# Nanobody substitutions against a Cytophagales response regulator

The surface covered by this nanobody lies where the two ends of the target chain meet. It takes in the N-terminus, nearby strands and loops, and the last helix with its tail, mixing hydrophobic side chains with charged ones. The target is a response regulator of citrate/malate metabolism from Cytophagales, possibly just one domain of that protein.

Target sequence: MVLTCGLIEYEPLSVSLMEQYIGRTPGLELVWTCGSAEEAHTHLERYNPDLVFWEVRTLPAAVASILLPIVKYHAGIIVTSAYFPDMIEGLPFRALDYLHKPFSYQQFLRSIDQYRFPPTD

Starting nanobody (VHH, 122 residues): QVQLVESGGGLVQAGASLRLSCAASGSIADYPFASLGWYRQAPGKQRELVAAISNLLGTTNYADSVKGRFTISRDRAKNMVYLQMNSLKPEDTAVYYCNFEFRSGRRDYESWGQGTQVTVSS

Modelled complex:
């Protein structure tokens, strides 16, 4: 039985690493990847996976308004970033976890466990 | 399929300890992102989560009402899940159920034991 994953990632080496981590993990299936907000909107409208690994590349973090209705209630977004989590403010959704780059395979797996035990208010 | 059998319930006085056991069998390894855990149901109340442990990494999660008093643990070699219940209170009185649970957008799977009664007298 699998959890489905989407990947929003802009850097080719980061895409390769995440594809490797997802691919070596039994119980995960990568269903789409993309590198733009427009492409992400299309994928999320058609197929909303259990997990979305979402790269935050800029501060302040911003989400295009076209995505707000979809992401506001999504329970499986894991933020990835070169910025530390305490620098990332203003997201319109509650991230399941934050992965500060560079991160290990074990850190990646621990973030996925948050899907089963999401943070509470 | 996953099968679960609980044991270890009983009648104890307030302040006592009990250890519940759950023997798990079947296709547990097919669900690395599932959890094994314990729920309880007191008369007139809804079933509530007590404690859970993730299948792959062993990450634990506890209800606030039991934090610091109850400990969930697992013996992977024996496929056993344990709930150590210390400093028991009358409000811990309930039927305790072992649970295996996988949630995804495409499908859910759950399995439940038949339950074991825990009664804590004052």

Every structure here, and every gain, loss or tie, was calculated rather than measured. Each variant was built on the incumbent, the best design up to that point, and compared with it. Headings name binder residues, numbered sequentially along the chain rather than by an antibody scheme.

## Tyrosine in place of Ser35, arginine in place of Ser54, threonine in place of Asn61

In CDR1, Ser35 hydrogen-bonded to target Arg116 and lay against Phe117. In CDR2, Ser54 hydrogen-bonded to target Asp113, and both it and Asn61 touched Phe117.

The combination was predicted to be neutral, so the starting design stayed. The pose shifted, and all three positions lost Phe117. Tyr35 kept the bond to target Arg116, while Arg54 formed a salt bridge with Asp113 and bonded to the Tyr115 backbone. Lost packing and the like charge of Arg116 nearby may have offset those additions.

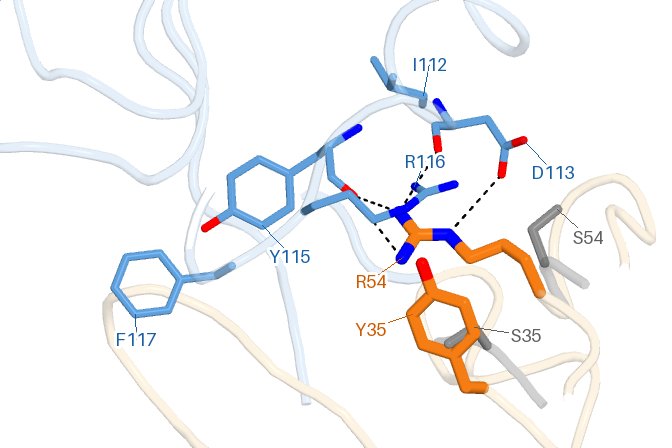
Arginine in place of Ser54 and tyrosine in place of Ser35 near target Asp113, Tyr115, Arg116 and Phe117, with old side chains gray, new ones orange and target residues blue. Only one of the repeated predictions is pictured each time, with dashes for its possible hydrogen bonds; a bond that most other predictions lack is treated as absent in the text.

## Threonine in place of Ile53, leucine in place of Ser54

Ile53, in CDR2, only grazed target Phe117, whereas Ser54 supplied a hydrogen bond to Asp113.

The calculation disfavored this pair. Thr53 made no steady contact, and Leu54 rested on target Asp113, Arg116 and Phe117. Leucine cannot hydrogen-bond through its side chain, so covering the carboxylate without satisfying it was a plausible cost.

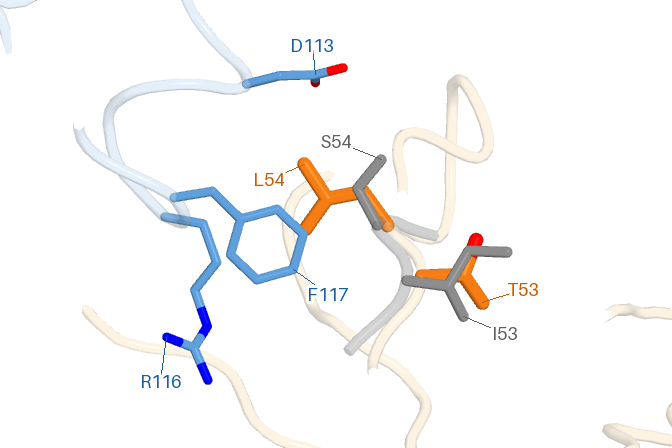
Leucine in place of Ser54 and threonine in place of Ile53, with target Asp113, Arg116 and Phe117.

## Methionine in place of Ser54, proline in place of Ser104

Ser54 again gave up its bond to target Asp113. Ser104, in CDR3, brushed target Val2, Leu3, Asp50 and Tyr115.

A large predicted loss followed, and the complex could not be modelled reliably. Methionine is a poor partner for aspartate, and proline restricts the backbone, so either could have been responsible.

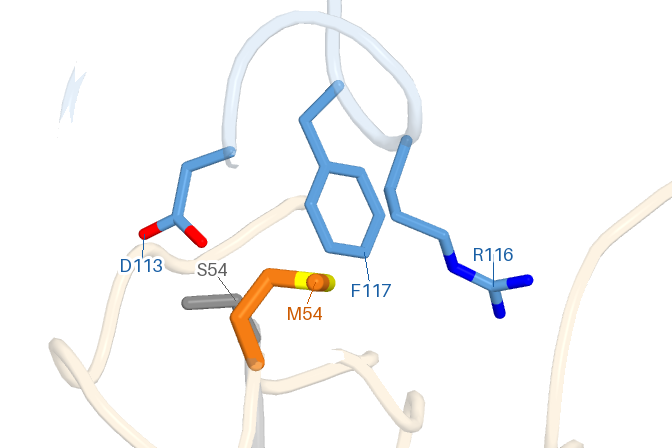
Methionine in place of Ser54, with target Asp113, Arg116 and Phe117.

## Threonine in place of Ser54, serine in place of Arg106

Ser54 contacted target Asp113 and Phe117. Arg106, in CDR3, formed a salt bridge with target Glu29, bonded to Tyr47 and touched Thr4.

Predicted affinity rose, and this variant became the incumbent. Thr54 kept the hydrogen bond and the Phe117 contact while also packing against Asp113, and Ser106 merely skimmed target Asp50. Elsewhere, binder Leu56 reached target Leu109 and binder Gly105 bonded to Tyr115. Threonine probably suited the site by adding a methyl group while keeping the hydroxyl, although it was not tested alone.

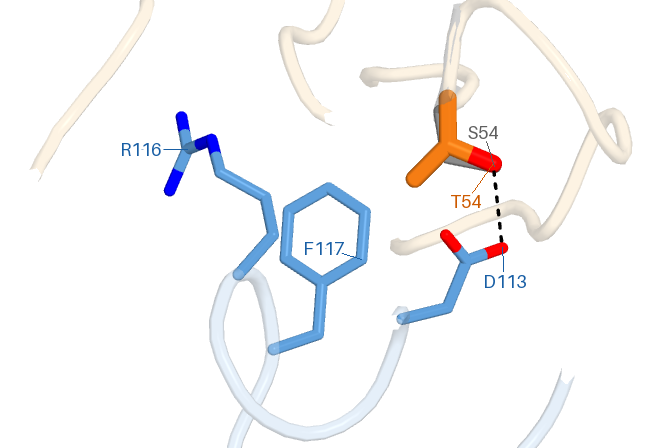
Threonine in place of Ser54, with target Asp113, Arg116 and Phe117.

## Valine in place of Ser35, arginine in place of Glu101, asparagine in place of Gly105

Ser35 hydrogen-bonded to target Arg116, and CDR3's Glu101 formed a salt bridge with it. The backbone of Gly105 bonded to target Asp50 and Tyr115.

Together these were predicted to be deleterious. Val35 touched target Arg116 and Phe117 without a hydrogen bond, and Arg101 found no stable partner. Asn105 kept the Asp50 bond and added bonds to the target backbone at Asn48 and Pro49. Removing polar partners from Arg116 may have outweighed that addition.

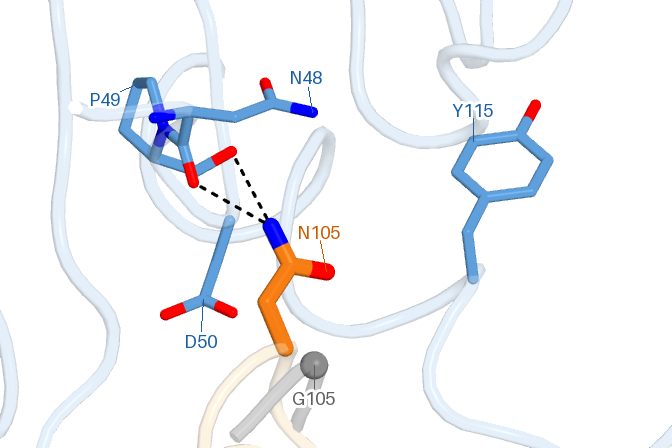
Asparagine in place of Gly105, with target Asn48, Pro49, Asp50 and Tyr115.

## Valine in place of Tyr31, proline in place of Phe102

Both aromatics covered the target's N-terminus: Tyr31 in CDR1 lay on Met1, and Phe102 in CDR3 spanned Met1, Val2 and Leu3.

Predicted affinity fell sharply, with no trustworthy pose. The smaller side chains probably left this hydrophobic patch poorly covered, and proline may also have distorted CDR3.

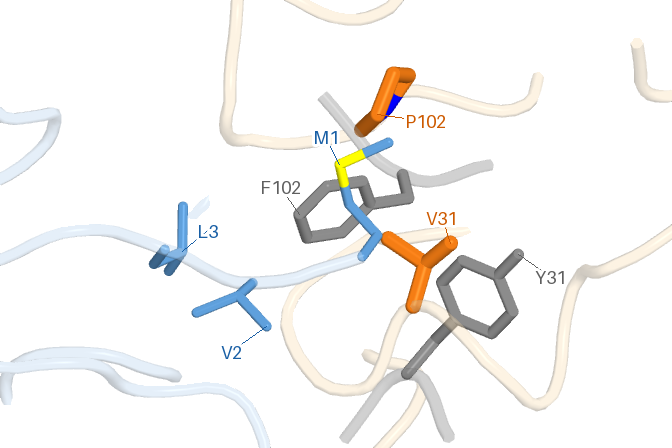
Proline in place of Phe102 and valine in place of Tyr31, with target Met1, Val2 and Leu3.

## Phenylalanine in place of Leu57, glycine in place of Ser106, threonine in place of Arg107

Leu57, in CDR2, sat on the target helix at Leu109, Arg110 and Asp113. In CDR3, Ser106 hardly met target Asp50, and Arg107 leaned on Met1.

The result was a predicted loss. Phe57 reached no additional residues, Gly106 remained peripheral and Thr107 lost the Met1 contact. The bond from binder Gly105 to target Tyr115 also disappeared, perhaps because CDR3 had loosened.

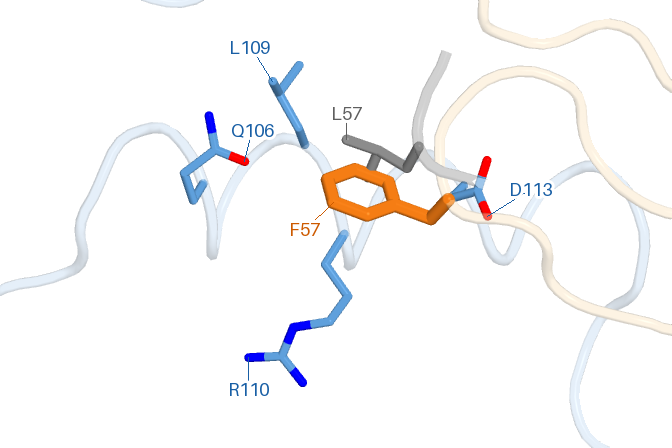
Phenylalanine in place of Leu57, with target Leu109, Arg110 and Asp113.

## Glutamine in place of Ser35, leucine in place of Phe102

Ser35 bonded to target Arg116, and Phe102 covered Met1, Val2 and Leu3.

This variant was strongly disfavored by the calculation and yielded no dependable pose. Leucine may have been too poor a match for the broad aromatic ring, though the longer side chain at binder position 35 could also have contributed.

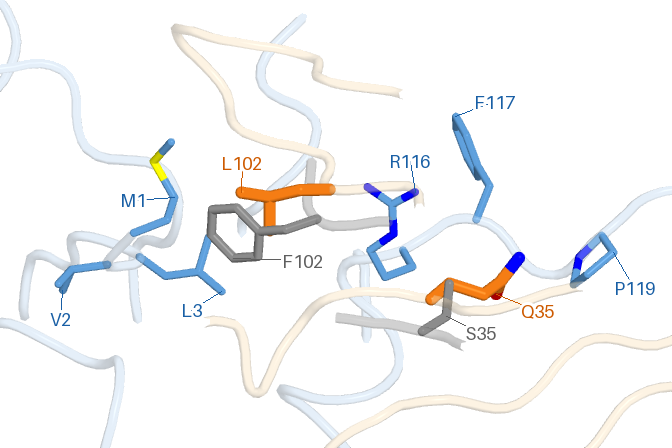
Leucine in place of Phe102 and glutamine in place of Ser35, with target Met1, Val2, Leu3, Arg116 and Phe117.

## Glycine in place of Phe33, isoleucine in place of Leu57, arginine in place of Ser106

Phe33, in CDR1, lay against target Leu3, Thr25, Gly27, Leu28, Leu109 and Ile112. Leu57 touched target Leu109, Arg110 and Asp113, while Ser106 was at the fringe of Asp50.

The set was predicted to be beneficial and was carried forward. Gly33 made only faint contact, but binder Tyr31 gained target Pro26 and Gly27, and binder Pro32 gained Leu3. Ile57 kept target Arg110 and Asp113, and the restored Arg106 settled on Tyr47. Removing the ring may have let CDR1 sit closer, a reminder that a well-contacted residue can still be dispensable.

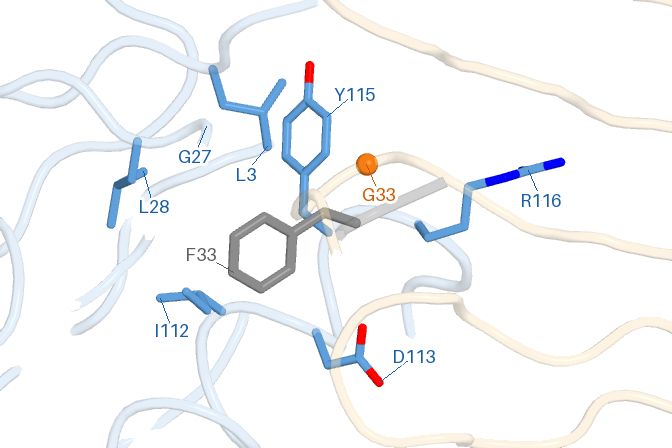
Glycine in place of Phe33, with target Leu3, Gly27, Leu28 and Ile112.

## Serine in place of Gly58, leucine in place of Tyr109

Gly58, in CDR2, just reached target Asp113. The binder's Tyr109, in CDR3, rested on target Met1.

The predicted loss was large, and no convincing complex emerged. These modest contacts do not explain its size, although the CDR2 turn may have needed glycine's flexibility.

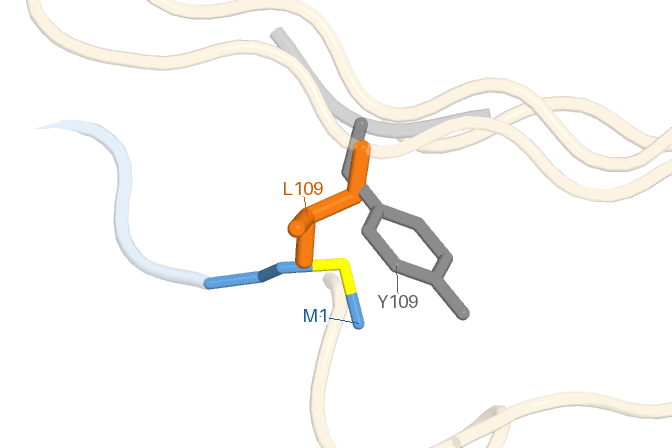
Leucine in place of binder Tyr109 beside target Met1, with the variant laid onto the earlier design's pose.

## Leucine in place of Ser35, leucine in place of Ile57

Ser35 bonded to target Arg116 and touched Phe117. Ile57 lay on target Arg110 and Asp113.

Predicted affinity dropped steeply. Leu35 touched Arg116 but lost both the hydrogen bond and Phe117. Leu57 regained target Leu109 as binder Leu56 lost it. Since earlier incumbents had carried Leu57, the bulky nonpolar residue at position 35 was the likelier cause.

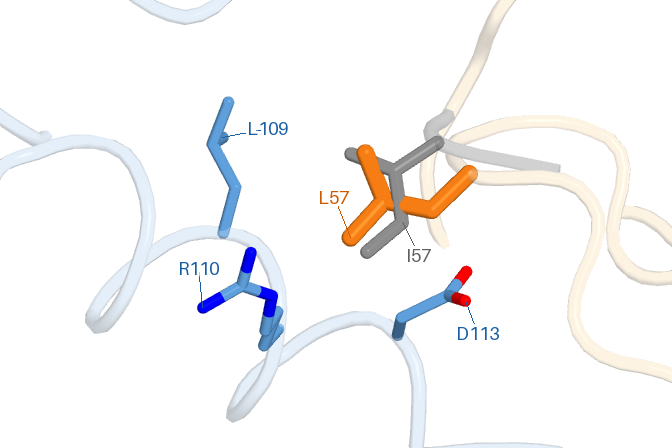
Leucine in place of Ile57, with target Leu109, Arg110 and Asp113.

## Tyrosine in place of Ala52, asparagine in place of Ile57, tyrosine in place of Thr59

All three sat in CDR2, with Ala52 against target Phe117, Ile57 against Arg110 and Asp113, and Thr59 hydrogen-bonded to Asp113.

The calculation heavily disfavored them and gave no reliable pose. Added rings could have crowded the end of the target helix, while asparagine offered less nonpolar surface than isoleucine.

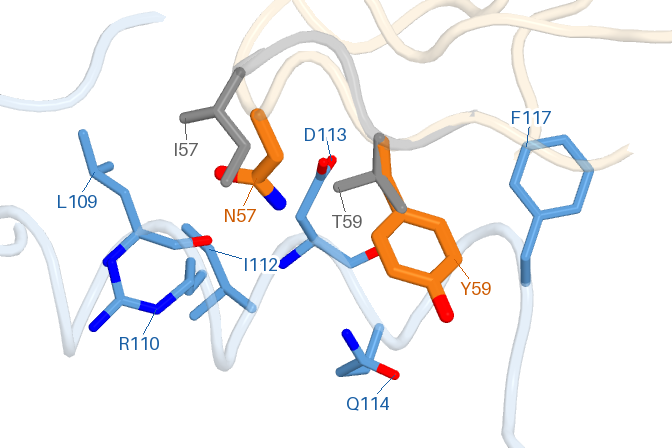
Asparagine in place of Ile57 and tyrosine in place of Thr59 near target Arg110, Asp113 and Phe117, laid onto the earlier design's pose.

## Arginine in place of Thr59, asparagine in place of Gly105

Thr59 hydrogen-bonded to target Asp113, and Gly105 used its backbone to bond to Asp50 and Tyr115.

This pair brought a predicted gain and became the incumbent. Arg59 bonded to the target backbone at Arg110 and lay along Gln114 and Phe117. Asn105 kept the backbone bond to Asp50, and also bonded to the Asn48 and Pro49 backbone and to Tyr115 and Arg116. Its amide, both donor and acceptor, seemed well suited to bridging these target loops. Asn105 had earlier appeared in a disfavored variant, so either its companions masked a benefit there or Arg59 supplied much of the gain here.

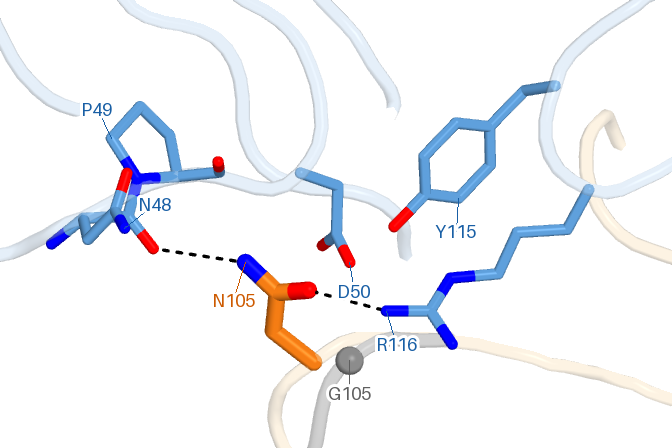
Asparagine in place of Gly105, with target Asn48, Pro49, Asp50, Tyr115 and Arg116.

## Threonine in place of Ala52, phenylalanine in place of Leu56, aspartate in place of Asn105

Ala52 touched target Phe117 and Pro119, and CDR2's Leu56 fitted against Leu109, Ile112 and Asp113. Asn105 linked the target's Asn48–Asp50 loop to Tyr115 and Arg116.

These substitutions were predicted to be highly deleterious, leaving the pose uncertain. Aspartate lacks the amide donor and would put negative charge beside target Asp50. The larger CDR2 residues may have clashed as well.

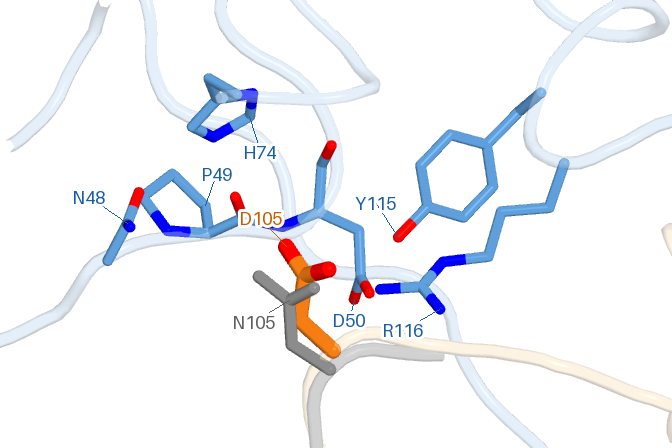
Aspartate in place of Asn105 near target Asn48, Pro49, Asp50, Tyr115 and Arg116, laid onto the earlier design's pose.

## Glutamine in place of Gly33, serine in place of Asn61

Gly33 scarcely touched target Leu3, while Asn61 lay on Phe117 and Pro118.

Predicted affinity fell a long way, and no pose was well supported. A side chain at binder position 33 may have pushed CDR1 outward again, and serine may have been too short to cover the target's tail.

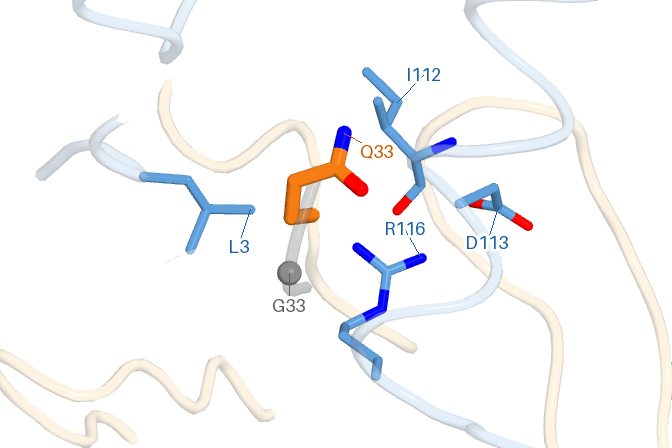
Glutamine in place of Gly33, with target Leu3, Ile112, Asp113 and Arg116.

## Tryptophan in place of Thr54, leucine in place of Ile57, isoleucine in place of Arg59

Thr54 bonded to target Asp113, and Ile57 touched Arg110 and Asp113. Arg59 bonded to the Arg110 backbone and covered Gln114 and Phe117.

The outcome was a severe predicted loss without a credible pose. Tryptophan probably could not reproduce threonine's compact polar fit, and isoleucine cannot make arginine's side-chain hydrogen bond.

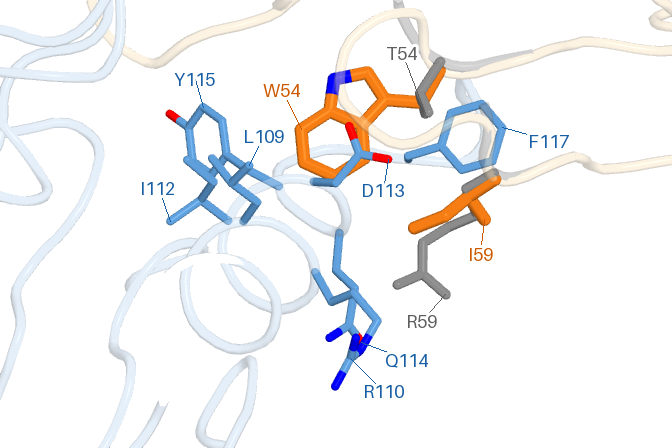
Tryptophan in place of Thr54 and isoleucine in place of Arg59 near target Arg110, Asp113, Gln114 and Phe117, laid onto the earlier design's pose.

## Phenylalanine in place of Pro32, glutamate in place of Arg59

Pro32, in CDR1, nestled against target Leu3, Gly27, Leu28 and Ile112. Arg59 lay along the end of the helix, bonded to the target's Arg110 backbone.

The calculation strongly disfavored the pair and could not place the binder confidently. Phenylalanine may have overfilled proline's site, while glutamate would remove a donor and bring negative charge near target Asp113.

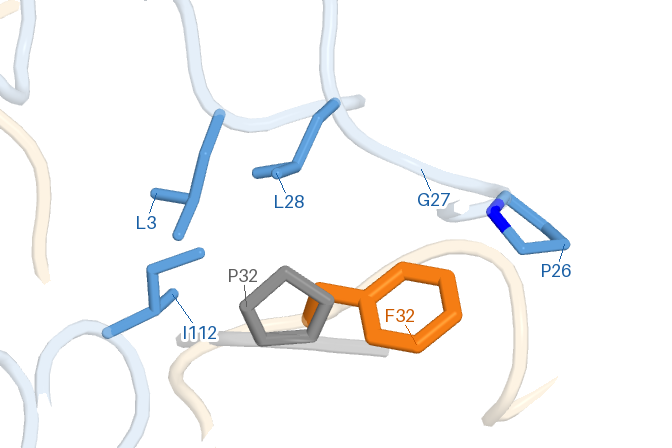
Phenylalanine in place of Pro32, with target Leu3, Gly27, Leu28 and Ile112.

## The final design and what this target wants

The best design was the variant that introduced Arg59 alongside Asn105, retaining Gly33, Thr54 and Ile57 from earlier rounds. It was predicted to be far better than the start, with a confidently modelled interface.

Final sequence: QVQLVESGGGLVQAGASLRLSCAASGSIADYPGASLGWYRQAPGKQRELVAAITNLIGRTNYADSVKGRFTISRDRAKNMVYLQMNSLKPEDTAVYYCNFEFRSNRRDYESWGQGTQVTVSS

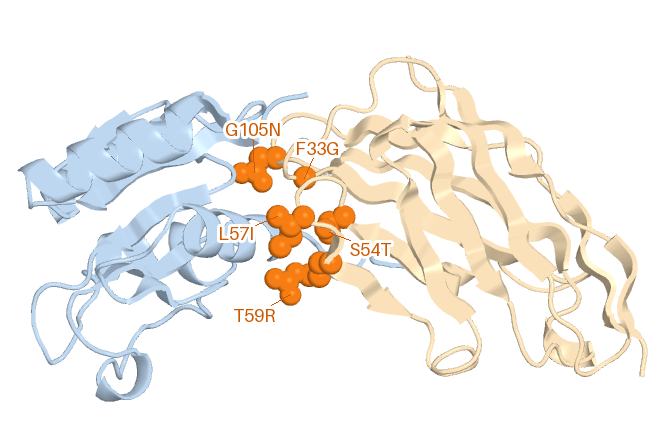
The final complex, with the target pale blue, the binder pale orange and side chains that differ from the start shown as orange spheres.

Because substitutions always came in groups, preferences at single positions remain inferences. Over the target's N-terminus, the predictions favored keeping the binder's aromatic Tyr31, Phe102 and Tyr109. Beside them, compact Pro32 covered target Leu3, Leu28 and Ile112, with glycine preferred at binder position 33.

Along the target helix and tail, they favored a small hydroxyl residue at binder position 54 for Asp113, aliphatic Leu56 and Ile57, and Arg59 reaching the Arg110 backbone. Binder Ser35, Ala52 and Asn61 surrounded target Phe117. Between the target's Asp50 loop and Tyr115, they favored the neutral amide of binder Asn105, with Arg106 on target Tyr47.

The predictions argued against nonpolar replacements at binder positions 35 and 54, added bulk at 32, 52 and 56, acidic residues at 59 and 105, and proline at 102 or 104.